Designing a minibinder against a Roseibium DUF3291 protein

The target is a DUF3291 domain-containing protein from Roseibium sp. RKSG952, and the sequence used may be one domain of it. The site spans helices and nearby strand and loop residues.

Target sequence: MMDGYHVAQLNVSRPKYDLSDPRFFDFFQYVNRVNAAADRSPGFVWRHIDADAEPGYASVFPYPDVIANLSVWETVADLEDFVFKTVHKRVLVRGGEWFSAKAAGHSVMWRVAKGQLPTFGEAAARLEHLNMHGASEFAFDWDHARQMNANRQVI

Starting design, a 64-residue minibinder: MTRAEKMLKLMKILLKLLKKKIKETKDPEEKKDLEQEYRDAKRQYEMIKERVEEREAAERKAKQ

The predicted pose of the binder on its target:
């Protein structure tokens, strides 16, 4: 069990097409498969459901048409296993078919107290901090997360 | 149209597509996978729909 903390993760993407466009539908179907896989994964705690994002969703992020995925996991290792060892990996490979740009810093992680759930307002602030100041305990990326785990295991 | 309404519409289309694929698929293993995908998508649809109804009910109560 983690020392009183879980890990939150935000991924933000800008679609090439309107969400109702047939060219985007393939991605939509795939996202539903990924969400179902996450729900069954070891260490999954919670994920945001799009219905909860209205009406404050668009006003929090700098892009009006953003797609945001927000979730909480027991450990970074559990999240890493899901992201890199499951069906989610295909989203990483095929992202260019659905999304317009690889913006640096479109993904961020941070620690949340066990039993607390993040908001999109908090998530946006963590992403902005990562983009402006680089990785830290306040907001980190995969490279930082792996270094933190390696240091804890050695120490 | 709200984002939630767009998502519900897309999920209805997905559910119809999956039903068609299940009916057309003869391989039992593929059919089982499609049936699981249908159940997952239907559960997700119902979760979003319920959350939208809860929000609308809370909005009506707040206006009283």
């Amino acid at each position: 069990m983690m020392d009183g903390y879980h890990v939150a993760q935000l991924n933000v993407s800008r679609p090439k097409y309107d969400l109702s466009d047939p060219r985007f539908f393939d991605f939509f179907q795939y996202v539903n498969r990924v969400n179902a896989a996450a729900d069954r994964s070891p260490g999954f705690v919670w994920r945001h459901i799009d219905a909860d994002a209205e009406p404050g969703y668009a006003s929090v992020f700098p892009y009006p048409d953003v797609i945001a995925n927000l979730s909480v996991w027991e450990t970074v290792a559990d999240l890493e296993d899901f992201v890199f060892k499951t069906v989610h990996k295909r989203v990483l490979v095929r992202g260019g078919e659905w999304f317009s740009a690889k913006a640096a810093g479109h993904s961020v992680m941070w620690r949340v107290a066990k039993g607390q759930l993040p908001t999109f307002g908090e998530a946006a602030a963590r992403l902005e901090h990562l983009n402006m100041h680089g990785a830290s305990e306040f907001a980190f990326d995969w490279d930082h997360a792996r270094q933190m785990n390696a240091n804890r295991q050695v120490i | 149209m709200t984002r939630a309404e767009k998502m519900l519409k897309l999920m209805k289309i997905l559910l119809k597509l999956l039903k068609k694929k299940i009916k057309e698929t003869k391989d039992p293993e593929e059919k089982k996978d499609l049936e699981q995908e249908y159940r997952d998508a239907k559960r997700q649809y119902e979760m979003i729909k319920e959350r939208v109804e809860e929000r609308e009910a809370a909005e009506r109560k707040a206006k009283q």

The target presents aromatic F24, F25 and F28, polar Q29 and N32, charged R33, D39, R40 and R47, and a loop from I49 to A53. The binder faces them with two helices. Every structure and outcome here is computed, and none has been checked by experiment.

What does I13V/L18F do to the starting design?

Result: The predicted effect is negative. In the binder's first helix, I13 rests on target F25 and L18 grazes target Q29. The variant has no reliable pose, so contacts cannot explain the loss.

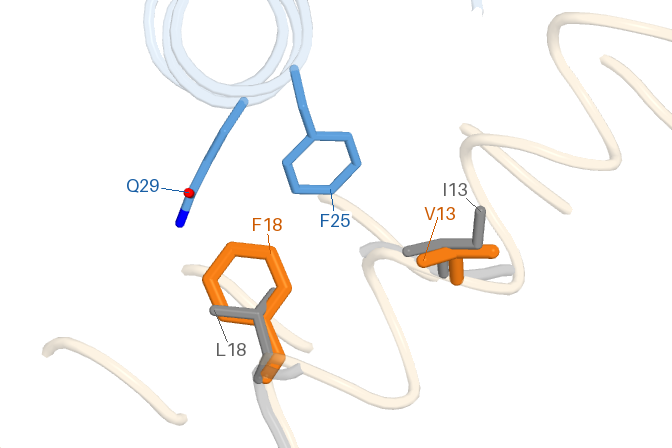
I13V/L18F is overlaid on the earlier pose near target F25 and Q29, with old side chains gray, new ones orange and target residues blue. Throughout, dashed lines are the polar contacts of just the one model drawn; the description keeps to bonds found in a majority of the models.

How does M11W/L14T fare?

Result: It underperforms the start in silico. Binder M11 lies against target F28, and L14 against target F25, F28, Q29 and N32. Tryptophan may crowd this patch or threonine underfill it, but their placement is uncertain.

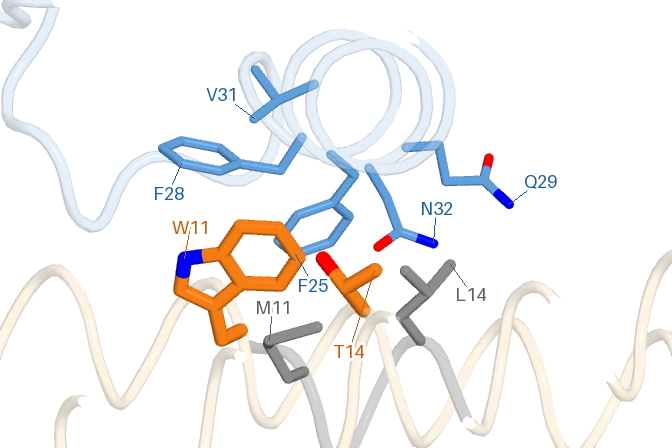
M11W/L14T is shown with target F25, F28, Q29 and N32.

What happens with T2S/M11S?

Result: The variant is predicted to bind far more tightly and becomes the best design so far. Binder S2, just before the first helix, hydrogen-bonds to target D52, whereas threonine had no steady partner. Binder S11 only brushes target F28, where methionine packed. Less bulk may let the helix settle differently, although neither replacement is tested alone.

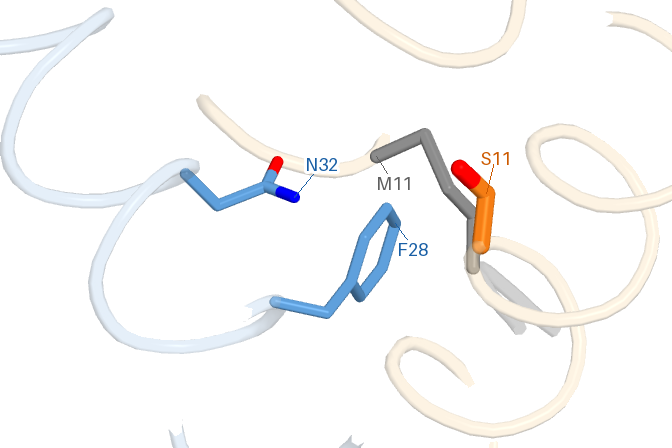
M11S is shown beside target F28 and N32.

What does adding A4L/K6M/R51Q do?

Result: It is predicted to diminish binding sharply. Beforehand, the binder's A4 backbone hydrogen-bonds to target D52, while its K6 and R51 touch target L19 and I49, respectively. No dependable pose emerges to reveal the cause.

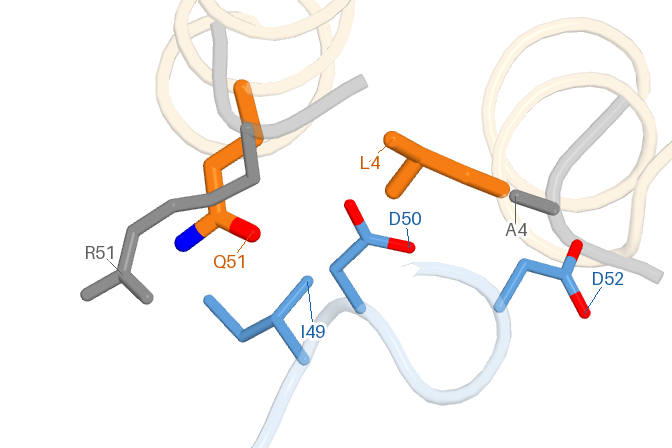
A4L and R51Q appear with target I49, D50 and D52.

What about A4G/M47E?

Result: The predicted effect is positive, and both replacements are kept. In the second helix, binder E47 retains methionine's contact with target I49 and adds a salt bridge to target R47. At binder position 4, a backbone hydrogen bond switches from target D52 to the backbone of target A51. Either change could contribute.

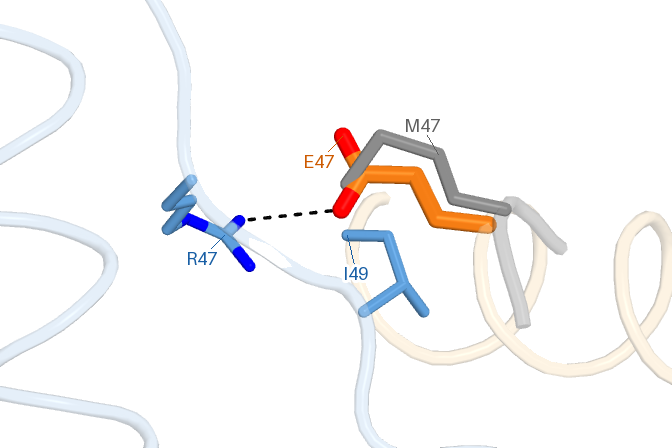
M47E is shown with target R47 and I49.

How does M7L/L17K/I48R compare?

Result: It outperforms the best design so far in silico and is carried forward. Binder L7 keeps methionine's contacts with target L19 and D50 and also reaches F28 and A51. Binder K17 lies on target F25, as leucine did. Where isoleucine met only target A51, binder R48 also touches target F28, hydrogen-bonds to N32 and forms a salt bridge with D50. Arginine's long stem and charged tip plausibly suit this mixed surface, though its share of the gain is unknown.

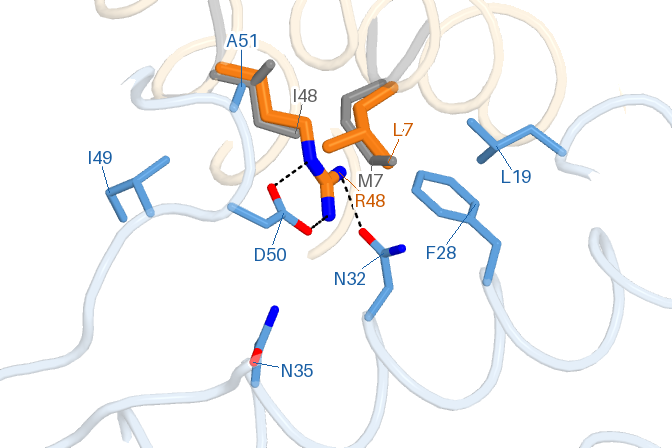
M7L and I48R appear among target L19, F28, N32, D50 and A51.

What follows from L10W/L14E?

Result: Binding is predicted to be much weaker. Binder L10 sits on target F24 and F28; tryptophan leaves F24 and spreads over target L19 to P22 and F25. Binder E14 hydrogen-bonds to target N32 but gives up leucine's contact with F28. Placing a charge beside these aromatic rings may be costly.

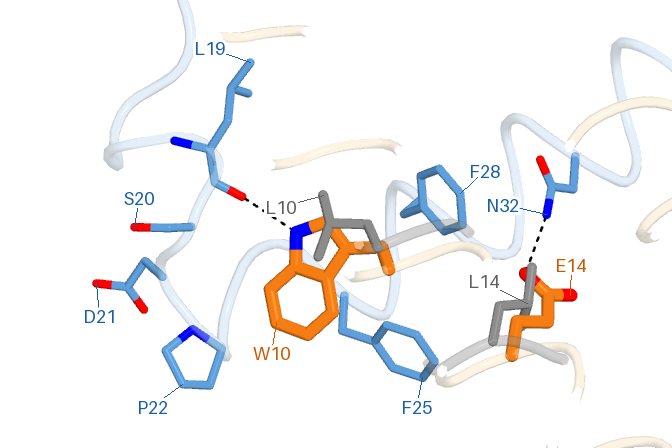
L10W/L14E is shown with target L19 to P22, F25, F28 and N32.

How does K17Y/E37R/V52P fare?

Result: The predicted effect is strongly negative. Binder K17 touches target F25, V52 skims target A51, and E37 bonds to target Q29 and R33. The new pose is uncertain, but arginine could repel target R33, and proline could disrupt the second helix.

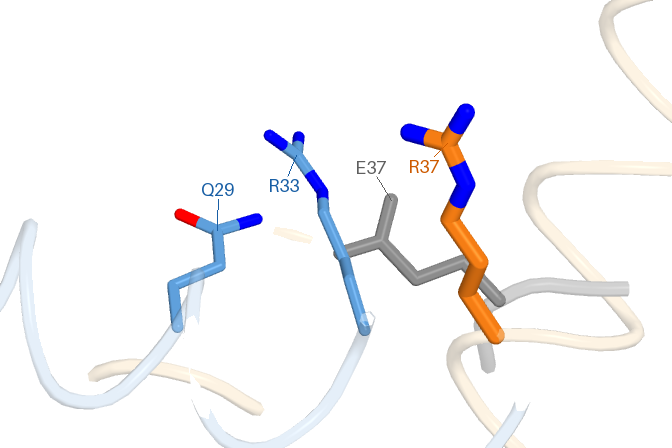
E37R is overlaid on the earlier pose beside target Q29 and R33.

What happens with L10M/E37P?

Result: It underperforms by a wide margin in silico, with no trustworthy pose. Methionine replaces the leucine on target F24 and F28. Proline cannot keep glutamate's salt bridge to target R33 and, lacking a backbone amide hydrogen, may distort the helix.

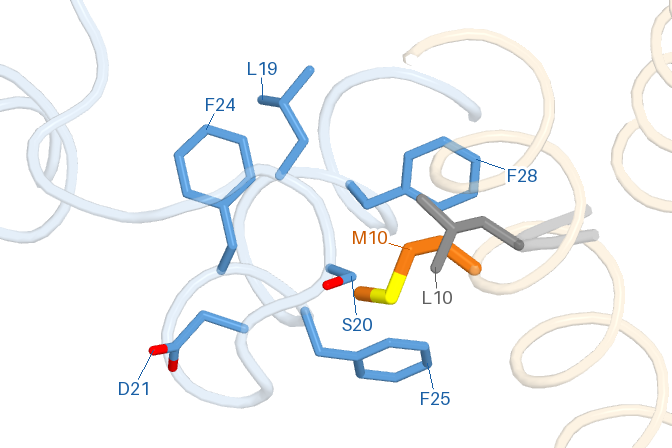
L10M appears near target L19, F24, F25 and F28.

What does K6Y/L10V/L14F do?

Result: It is predicted to bind far more weakly. Binder Y6 keeps lysine's contact with target L19 and adds hydrogen bonds to target D18 and the L19 backbone. However, the pose shifts, binder V10 loses target F24, and binder F14 loses target N32. This suggests that shape matters here as well as hydrophobicity.

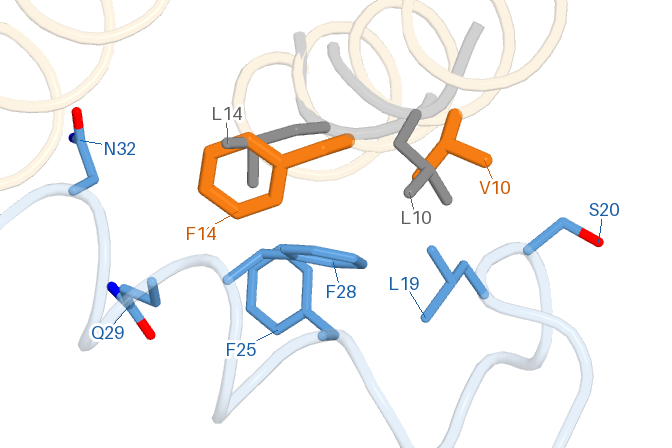
L10V and L14F appear near target L19, F25, F28 and N32, with the old binder overlaid on the new pose.

What about K6W/K17I/E47L?

Result: A large drop in binding is predicted. Binder position 6 moves from target L19 to S20, while I17 stays on target F25. Binder L47 loses the salt bridge to target R47 and hardly reaches I49. That loss may outweigh relief from the like charge of target D39.

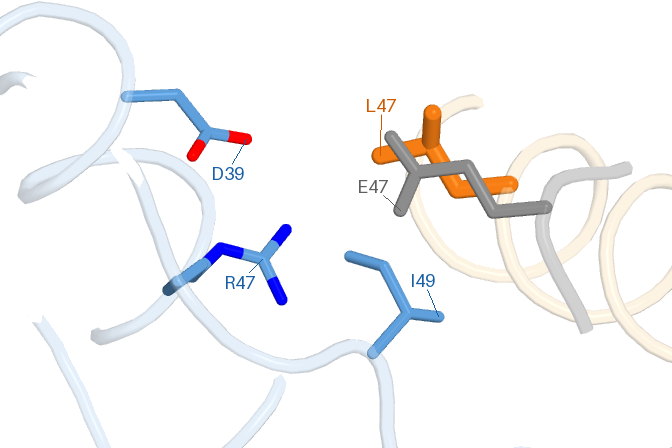
E47L is shown with target D39, R47 and I49.

How does D40Q/R55V compare?

Result: It greatly underperforms in silico. Binder D40 touches target A36 and pairs with target R40, and binder R55 rests on target A53. Neutral glutamine cannot form that salt bridge, a possible cause that the uncertain pose leaves open.

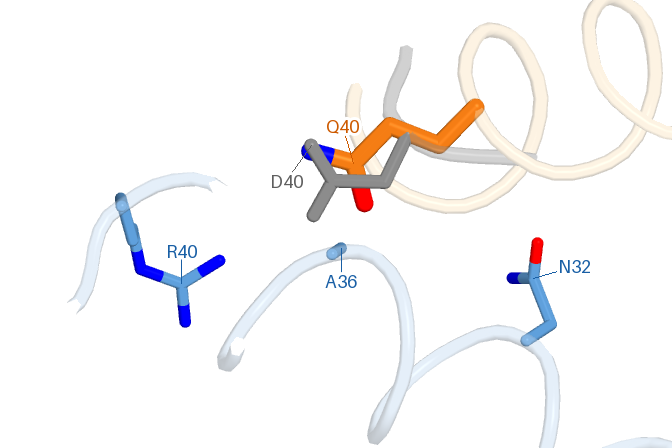
D40Q appears beside target N32, A36 and R40.

What follows from L14F/D40V?

Result: The pair is predicted to diminish binding greatly. The variant cannot be placed reliably. Phenylalanine may fit poorly in leucine's place by target F25 and F28, and valine offers no charge to target R40.

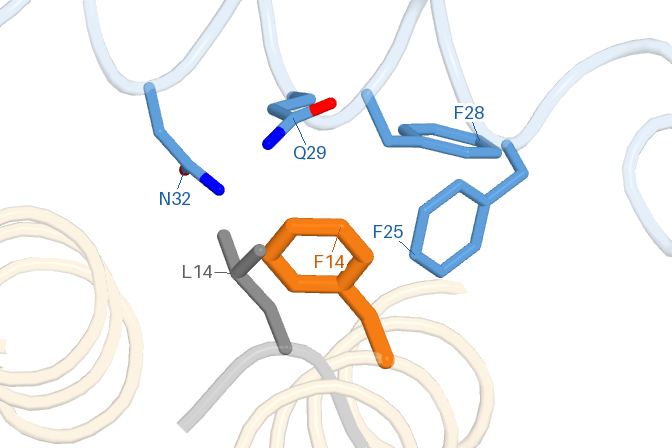
L14F is shown with target F25, F28, Q29 and N32.

What happens with L14Q/L18Q?

Result: Much weaker binding is predicted. Both glutamines hydrogen-bond to target Q29, but binder position 14 loses target F28 and N32, and the binder shifts. The new polar bonds apparently do not make up for the lost nonpolar packing.

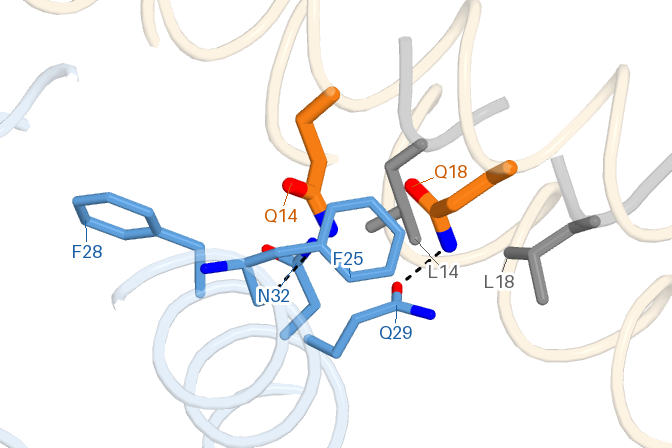
L14Q/L18Q appears with target F25, F28, Q29 and N32.

How does E37Q/E47R/R55K fare?

Result: The predicted effect is large and negative. Binder Q37 still touches target R33 but loses the salt bridge to it and the hydrogen bond to target Q29. The new arginine sits near target R47, probably turning attraction into repulsion. Binder K55 lets go of target A53.

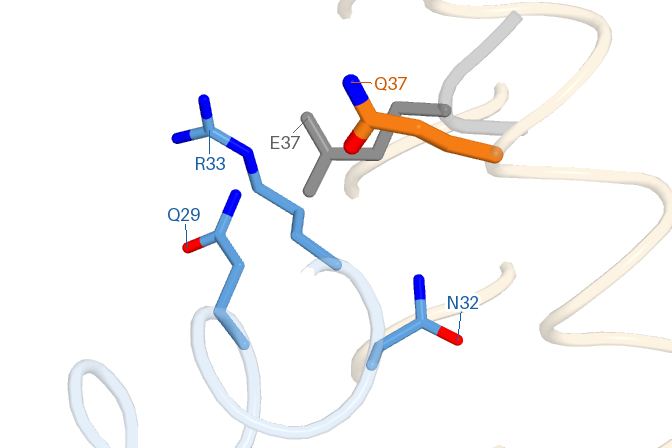
E37Q is shown beside target Q29, N32 and R33.

What does D40H/R48N do?

Result: In silico, it underperforms heavily. Binder H40 trades the salt bridge with target R40 for hydrogen bonds to target N32 and D39. The shorter binder N48 keeps target A51 but no longer reaches F28, N32 or D50. The lost charge pairs may account for the decline.

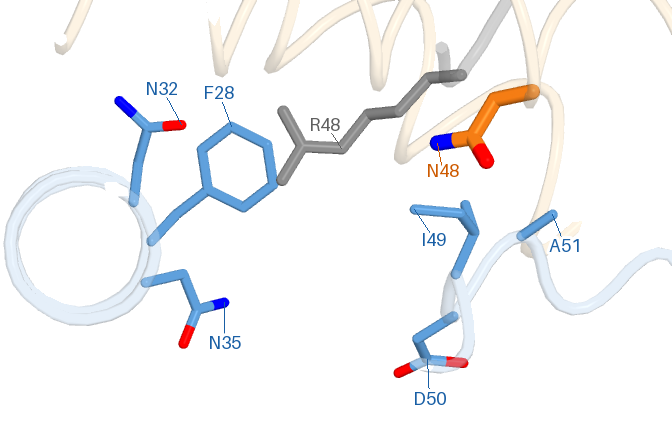
R48N appears among target F28, N32, D50 and A51.

What about G4I/L14W/K17M?

Result: The variant is predicted to bind much more weakly. Binder G4 just reaches target A51, and binder L14 and K17 share target F25. Added bulk at binder position 4 or 14 could obstruct the fit, but no reliable pose is available to check.

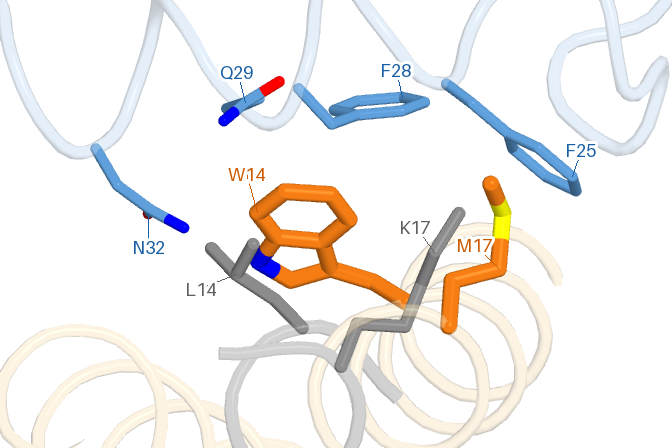
L14W and K17M are shown with target F25, F28, Q29 and N32.

The best design overall carries T2S/A4G/M7L/M11S/L17K/M47E/I48R. It is predicted to bind far more tightly than the start, and its interface is modelled with confidence.

Final sequence: MSRGEKLLKLSKILLKKLKKKIKETKDPEEKKDLEQEYRDAKRQYEERKERVEEREAAERKAKQ

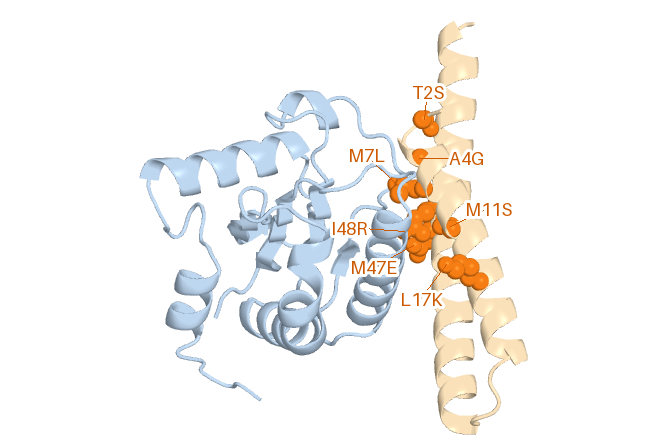
The final complex shows the target in pale blue and the binder in pale orange, with side chains that differ from the start as orange spheres.

On the binder's first helix, the predictions favor medium-sized nonpolar side chains: L7, L10, I13 and L14 together cover target L19, F24, F25 and F28. Small residues at binder positions 4 and 11 accompany gains. Every variant replacing binder L10 or L14 underperforms, although each also carries other replacements.

On the second helix, they favor complementary charges. Binder E37, D40 and E47 pair with target R33, R40 and R47, binder R48 and R51 pair with target D50 and D52, and polar binder Q44 hydrogen-bonds to target N32 and N35. The predictions argue against neutralizing or reversing those charges, putting proline in this helix, or placing bulky aromatic or polar side chains at binder position 14.